# Tuning a minibinder against a PIN domain-containing protein, swap by swap

A leucine hangs at the very end of the target chain, just past the last helix, with both its greasy side chain and its backbone open to a partner. The target is a PIN domain-containing protein, and the binder is a helical miniprotein of 94 residues.

Target sequence: MRVYLDVCCLNRPFDDQTQEKIHLETEAVLIILSNISSDRWELVGSDVIDFEISKIPDKERKKKVELLAQKISKKQQITTELIQRAKIIEQKGIKPLDALHIASAELLQSDYIITTDNEIVKNYQKHIEFFEKIKIYNPILFLTEVL

Starting binder: GEDKILEILEKAIKIIDRYRGGKLKGLGKEIEELLDEFREFHEEKKGRPMSEKGEDILLEARDLFVMKAISLDPNYREDVLKRGKKLFEKIMNN

In silico complex, binder last:
């Protein structure tokens, strides 16, 4: 099983754990990372993830997120094919950066995109017929599908 | 009011009890069906469908119930009753 974690998921363990919603999502992300570390699931990523990590302003946070991203086994490069696919996805009302993530996961033949951004999940569900091969879930809902 | 909220929370605990320590296939559907029961109650009481803000709070309740089924926390029943009640009451006061 091949999963693509967005940067908001990679950030969650380092976010404010006194917020109950963030803590619940962190527990789910830590279970996902444990399954990746045990080689049950393959983590894939992209140049788009690397770009977003590079923009993290806090140097300590960036280093911690980079350490988690080292588990990425395959990485989608920015190509003309990626940009063209992302532009089609944008036409569904998806933000440019999010469309690049989705296109990257598609080109890697990922099974799942996992995100804590509920706007992305809502937009995916509005256009579920358009996304025939990729599934986009919140980390908690993802676990109910695969465990 | 409060009687219906407690009824739904007790149903959530029974669902969690069935899934703890096992496979989770079907958990998401059962919890969503339970949340639909609350949506119907809210619509009957308020005379309007659930707002977008209310739906965000329901997602938090879903997340709470799912993670209590996954976790080994021995206090999950107390957490469901206390935290779930606060979330549902927040929706009814919205």
């Amino acid at each position: 099983m091949r999963v693509y974690l967005d940067v908001c998921c990679l950030n969650r363990p380092f976010d404010d754990q006194t917020q109950e919603k963030i803590h619940l999502e962190t527990e789910a992300v830590l279970i996902i990372l444990s399954n990746i570390s045990s080689d049950r699931w393959e983590l894939v990523g992209s140049d788009v993830i690397d770009f977003e990590i590079s923009k993290i302003p806090d140097k300590e946070r960036k280093k911690k997120v980079e350490l988690l991203a080292q588990k990425i086994s395959k990485k989608q490069q920015i190509t003309t094919e990626l940009i063209q696919r992302a532009k089609i996805i944008e036409q569904k009302g998806i933000k440019p950066l999010d469309a690049l993530h989705i296109a990257s996961a598609e080109l890697l033949q990922s099974d799942y995109i996992i995100t804590t951004d509920n706007e992305i999940v809502k937009n995916y569900q509005k256009h579920i017929e358009f996304f025939e091969k990729i599934k986009i879930y919140n980390p908690i809902l993802f676990l109910t599908e695969v465990l | 009011g409060e009687d219906k909220i407690l009824e739904i929370l007790e149903k959530a605990i029974k669902i969690i009890d069935r899934y703890r320590g096992g496979k989770l296939k079907g958990l998401g559907k059962e919890i969503e069906e339970l949340l639909d029961e609350f949506r119907e109650f809210h619509e009957e009481k308020k005379g309007r469908p659930m707002s977008e803000k209310g739906e965000d709070i329901l997602l938090e309740a879903r997340d709470l119930f799912v993670m209590k089924a996954i976790s080994l926390d021995p206090n999950y029943r107390e957490d469901v009753l206390k935290r779930g009640k606060k979330l549902f009451e927040k929706i009814m006061n919205n």

Every structure and binding outcome here is computed, not measured.

At the start, the binder's third helix lays D63, V66, M67 and I70 across a mostly nonpolar target patch made of L24, A28, I140, L143 and T144, bordered by the acidic E25 and E27. Binder L24, in a loop, meets that last target leucine, L147, and binder R83 forms a salt bridge with target E20. Both chains have an L24, so watch which is meant. Swaps always refer to the binder, and each variant is built on, and compared with, the current lead.

## 1. L64→F

L64→F is evaluated for its effect on binding, and the predicted call is neutral. The leucine, on helix 3, only grazes target L24, and the phenylalanine does the same. A larger hydrophobe seems to add little when it finds no more surface to cover. The starting design remains the lead.

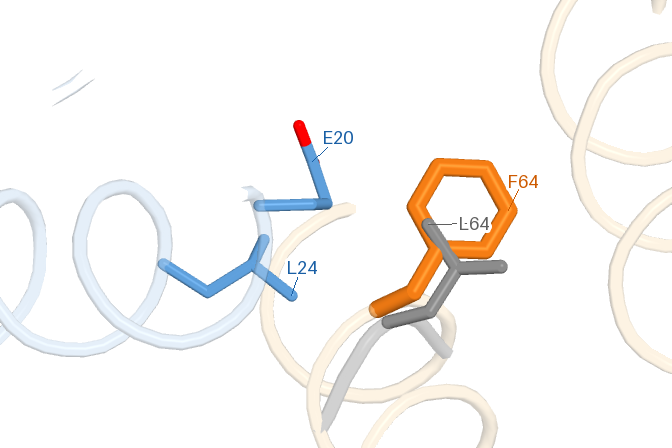
L64→F near target E20 and L24, with the old side chain in gray, the new one in orange and target residues in blue. Throughout, dashed lines are the polar contacts of just the one model drawn; only those that persist from model to model count as bonds in the text.

## 2. I70→L/R83→H

For I70→L/R83→H, predicted binding is lower. Leucine at 70 still rests on target L143. Histidine at 83, on helix 4, still touches target E20, but it is shorter than arginine and mostly uncharged, and the salt bridge disappears. Binder L24 also loses target T144. The missing charge pair is a plausible cause, though the swaps are not separated, and neither is kept.

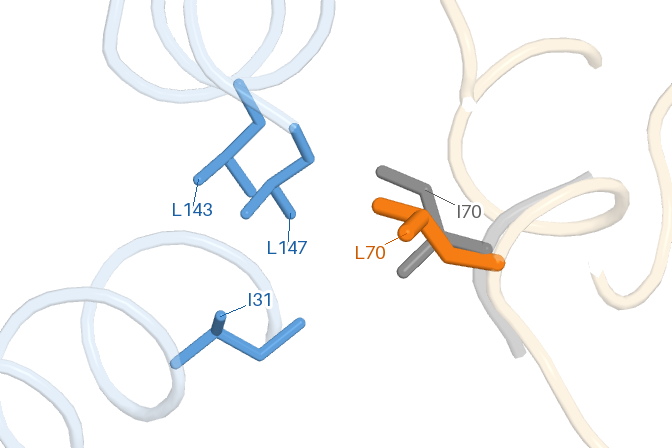
I70→L beside target I31, L143 and L147.

## 3. D56→N/D63→E

By the model's reckoning, D56→N/D63→E is a far weaker binder than the current lead. Both positions lie on helix 3: D56 has no lasting target contact, while D63 sits against target I140 and close to the like-charged E25. The variant cannot be placed reliably on the target, so there are no new contacts to interpret. Both swaps are dropped.

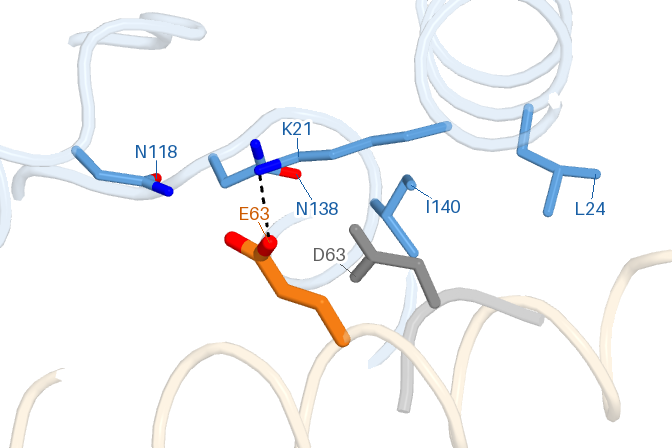
D63→E with target K21, L24, N118, N138 and I140.

## 4. L6→I

Scoring L6→I suggests essentially unchanged binding. Position 6 is on helix 1, and neither isomer engages the target, so this conservative swap has little to act on. The lead stays as it is.

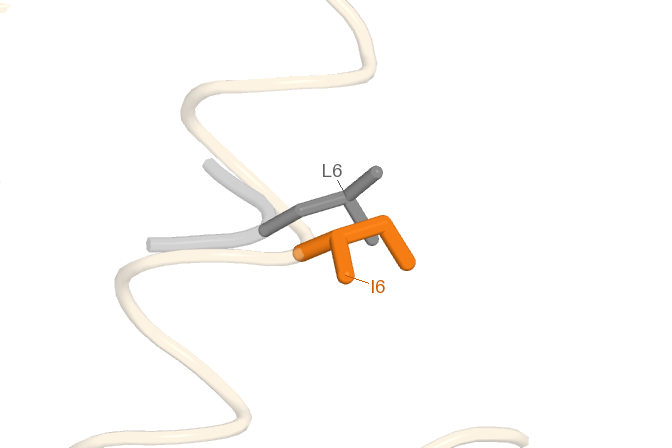
L6→I, with no target residue close enough to draw.

## 5. G28→A

With G28→A on the binder, predicted affinity increases. The glycine, on helix 2, hardly reaches target T144, whereas alanine's methyl group settles against it. Alanine also suits a helix better than flexible glycine does, so filling a small gap and steadying the helix may both contribute. This variant becomes the current lead.

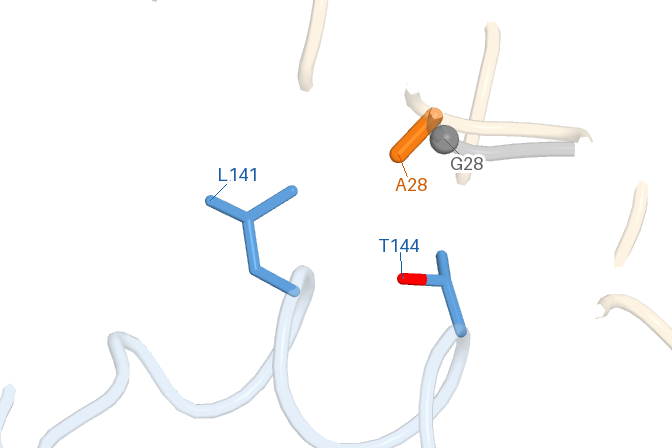
G28→A next to target L141 and T144.

## 6. L24→W/D56→E

The computed call on L24→W/D56→E is strongly unfavorable. Binder L24 lies against target T144 and L147, with a backbone-to-backbone hydrogen bond to L147. Tryptophan keeps both links to L147 but trades T144 for L143, while position 56 stays out of contact. The bulky ring may fit this corner poorly, although the pair cannot prove it. The lead is unchanged.

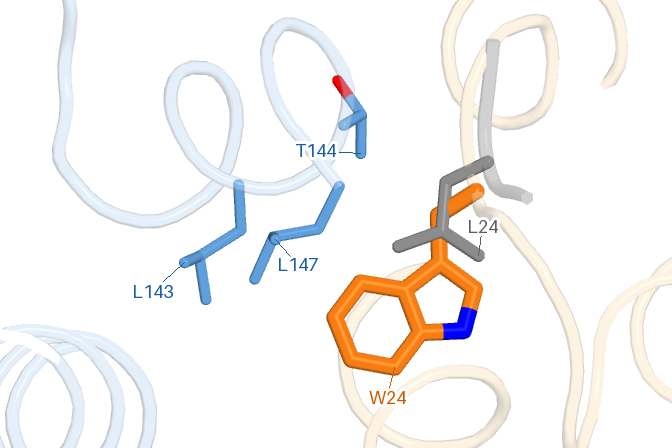
L24→W among target L143, T144 and L147.

## 7. H42→Y/N93→R

For H42→Y/N93→R, modelled binding holds about steady. Position 42 on helix 2 and position 93 on helix 4 make no persistent target contact before or after, so the new ring and charge have no partner there. Neither swap is carried forward.

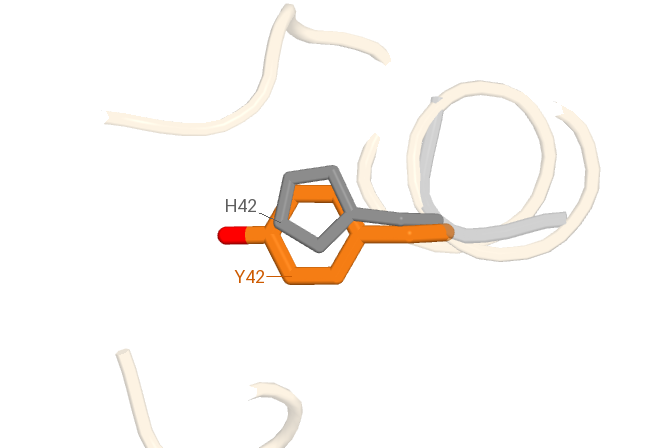
H42→Y, with no target residue within drawing distance.

## 8. D63→E

The model rates D63→E, now on its own, a much weaker binder than the current lead. In the lead, D63 nestles against target L24 and I140, near E25. Glutamate keeps I140 and reaches a salt bridge with target K21, but it leaves L24 and remains near E25. Elsewhere, binder R62 loses its packing on target L141, and binder R83 gains packing on target E20.

One extra methylene may be too much for this snug spot, and it could account for variant 3 as well. A new salt bridge does not guarantee a gain, and D63 stays.

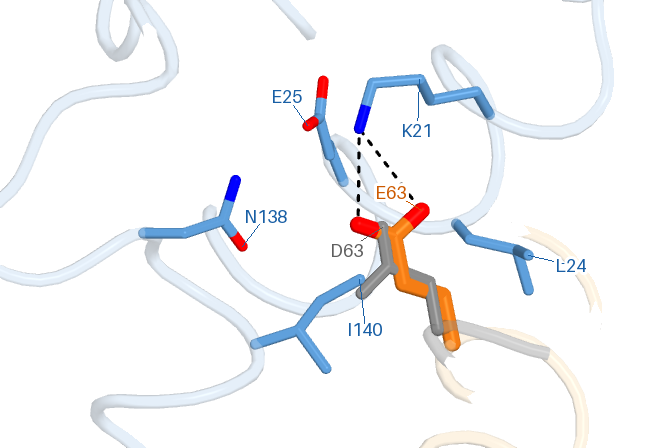
D63→E surrounded by target K21, L24, E25, N138 and I140.

## 9. R62→W/L64→W

Scoring R62→W/L64→W suggests far poorer binding. These helix 3 positions keep their partners, 62 on target L141 and 64 on target L24, and W64 adds a hydrogen bond to target E20. Binder A28, however, comes away from target T144. Two large rings might disturb how the binder sits, but the contacts do not explain so large a drop. The pair is discarded.

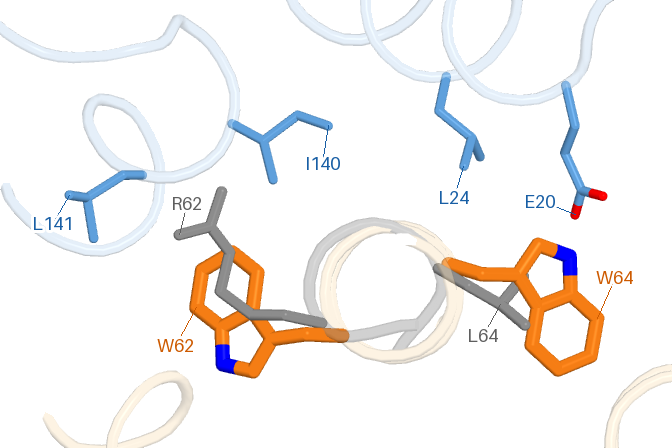
R62→W/L64→W with target E20, L24, I140 and L141.

## 10. R62→V

With R62→V, predicted affinity falls sharply. Arginine's long side chain can act as a nonpolar strut, and here it lies on target L141. Valine makes no lasting contact, and added packing of binder R83 on target E20 does not compensate. Lost reach probably matters, though touching L141 was not enough for the tryptophan-bearing variant 9. R62 is retained.

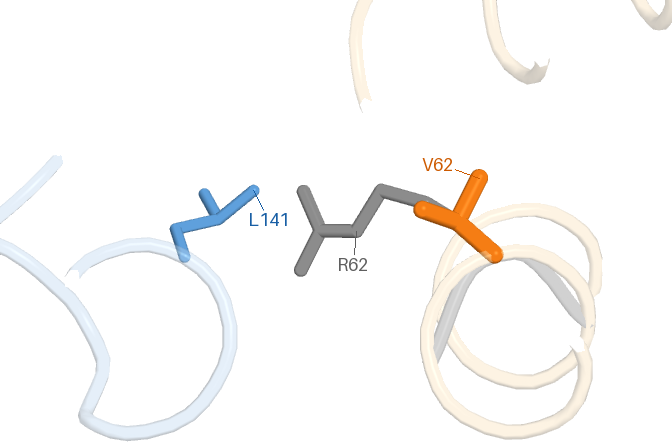
R62→V opposite target L141.

## 11. L59→Q

The predicted verdict on L59→Q is neutral. The helix 3 leucine has no stable target partner, while glutamine forms a hydrogen bond with target N118. A bond at the rim may simply replace bonds to water, leaving little net benefit. The lead keeps L59.

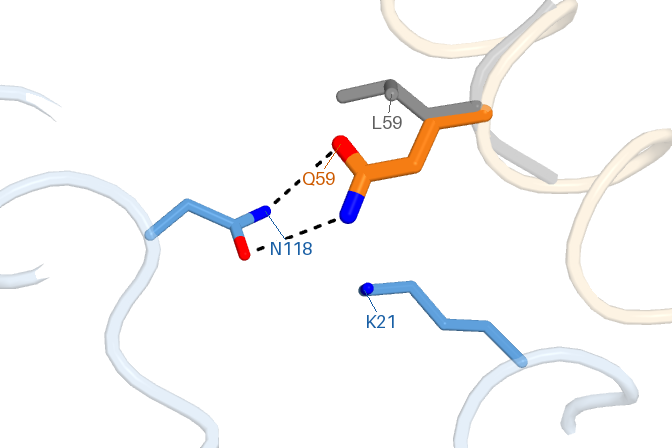
L59→Q near target K21 and N118.

## 12. V66→L/K68→R

For V66→L/K68→R, computed binding is higher. Leucine at 66 covers target I140 and T144 as valine did, with a larger side chain that is more at home in a helix. Next along helix 3, K68 has no steady partner, but arginine forms a salt bridge with target E27. Binder E60 and R83 gain packing on target K21 and E20 respectively, while binder A28 loses target T144. Either swap could be responsible, and both enter the new lead.

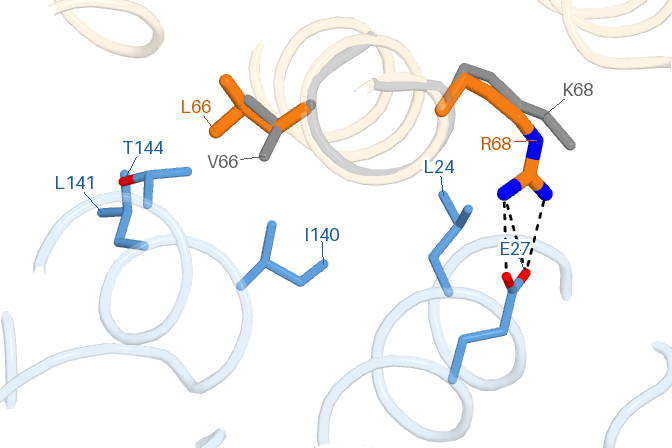
V66→L/K68→R with target L24, E27, I140, L141 and T144.

## 13. L24→F/R62→D

By the model's estimate, L24→F/R62→D binds far more weakly than the current lead. Phenylalanine preserves the loop's contacts with target T144 and L147, including the backbone hydrogen bond. Aspartate at 62 loses target L141, and binder D79 ends up near the like-charged target E20. The result echoes R62→V, making position 62 the likelier cause without clearing the phenylalanine. Neither swap is adopted.

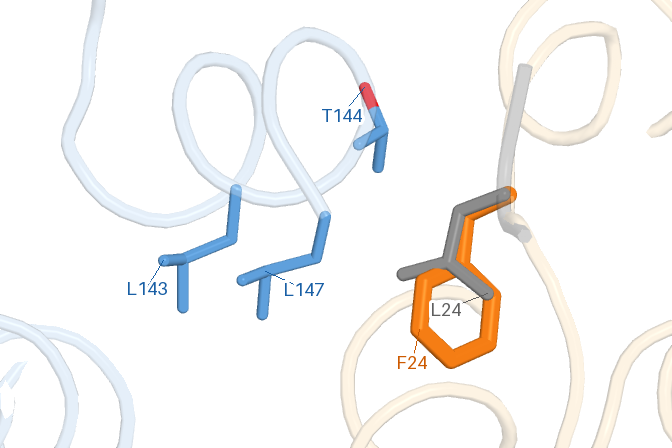
L24→F against target L143, T144 and L147.

## 14. R62→A/R68→L

Scoring R62→A/R68→L points to much poorer binding. Alanine falls short of target L141, and leucine cannot replace the salt bridge to target E27. Binder E60 and R83 also lose their packing on target K21 and E20, although binder K25 gains a backbone hydrogen bond with target T144. Each arginine plausibly contributes, in shares this variant cannot reveal, and both stay in the lead.

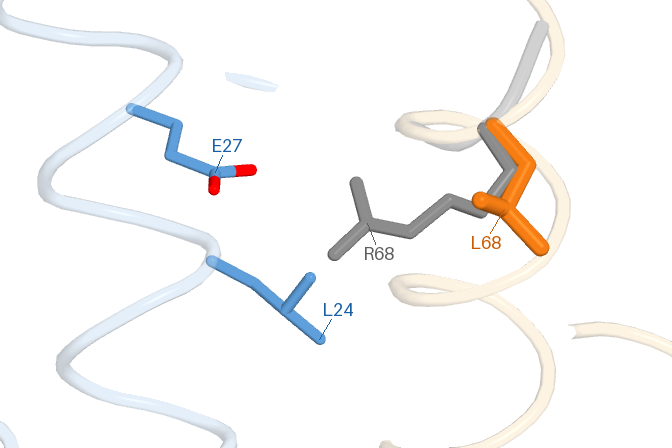
R68→L near target L24 and E27.

## 15. L24→S/D63→T

With L24→S/D63→T, expected affinity drops steeply, and the model finds no convincing placement for the binder. Serine removes most of the side chain that covers target T144 and L147. Threonine removes the charge of D63, which in this lead pairs with target K21 while lying on I140 near E25. Either loss could unsettle the complex, so the blame stays unassigned and the lead stands.

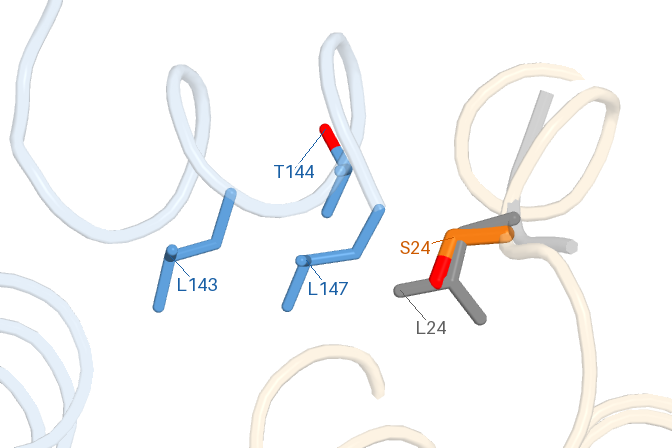
L24→S beside target L143, T144 and L147.

## 16. M67→Q

M67→Q draws an unfavorable prediction. The flexible methionine, central on helix 3, spans target L24, E27, A28 and I140. Glutamine keeps most of these and hydrogen-bonds to E27, but lets go of A28. Binder D56 gains a salt bridge with target K122, and binder L66 reaches target L141. Even so, burying a polar amide in a largely greasy patch probably costs more than these additions return. M67 remains.

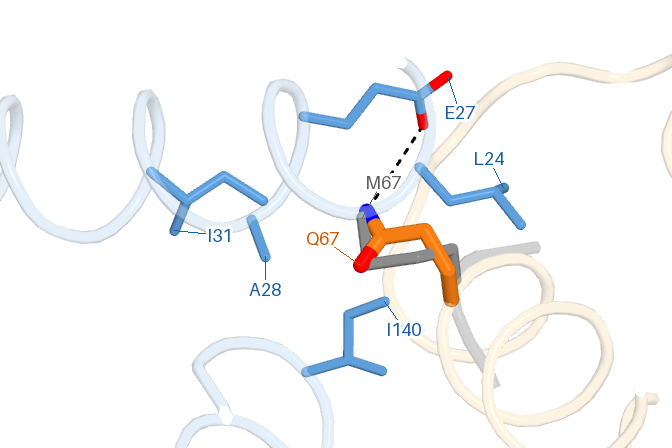
M67→Q amid target L24, E27, A28, I31 and I140.

## 17. E60→V/S71→K

For E60→V/S71→K, predicted binding is higher. On helix 3, E60 leans on target K21, whereas valine leans on target E20 and removes a negative charge near this acidic stretch. In the following loop, S71 only brushes target E27, while lysine forms a salt bridge with it. Binder D63 also regains target L24. Both swaps make the binder more positive, which may suit these glutamates, but neither is tested alone. Both are carried forward.

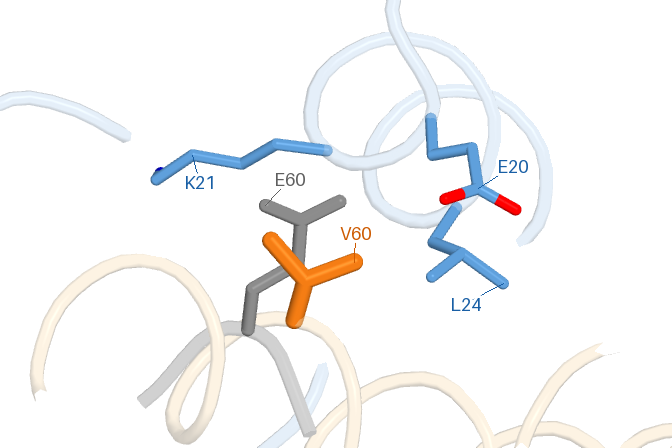
E60→V with target E20, K21 and L24.

## The resulting design

Variant 17 is the best overall. It carries G28→A, E60→V, V66→L, K68→R and S71→K, and is predicted to bind far better than the start, with a confidently modelled interface.

Final binder: GEDKILEILEKAIKIIDRYRGGKLKGLAKEIEELLDEFREFHEEKKGRPMSEKGEDILLVARDLFLMRAIKLDPNYREDVLKRGKKLFEKIMNN

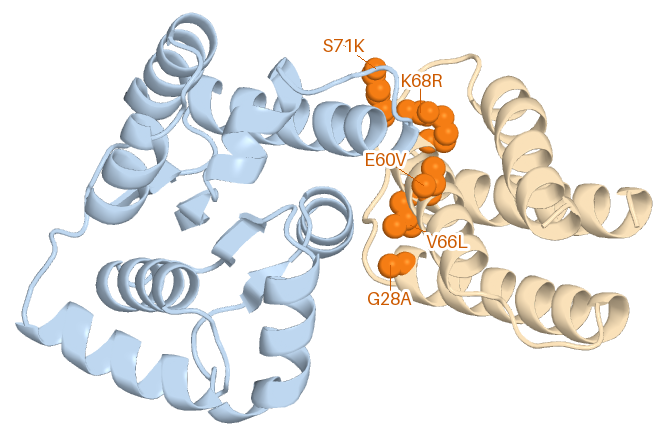
The final complex, with the target in pale blue, the binder in pale orange and side chains that differ from the start as orange spheres.

## What this target wants

The predictions favor a nonpolar center on helix 3: binder M67 across target L24, E27, A28 and I140, binder L66 on target I140 and T144, and binder I70 on target L143. Beside it, they favor the short D63, despite its acidic neighbor, and the long R62 reaching target L141.

At the target's tail, the favored arrangement keeps binder L24 on target T144 and L147, with backbone hydrogen bonds from binder L24 and K25. Alanine is preferred to glycine at binder position 28, even though its contact with target T144 does not persist. Along the acidic edge, the best design places binder R68 and K71 at target E27, and binder R83 and V60 at target E20.

The predictions argue against lengthening D63, shortening R62 or making position 67 polar. Replacing binder L24, R68 or R83 also accompanies predicted losses, though always alongside another swap. Changes far from the target do little, and an added hydrogen bond or salt bridge is unlikely to pay if it costs close packing.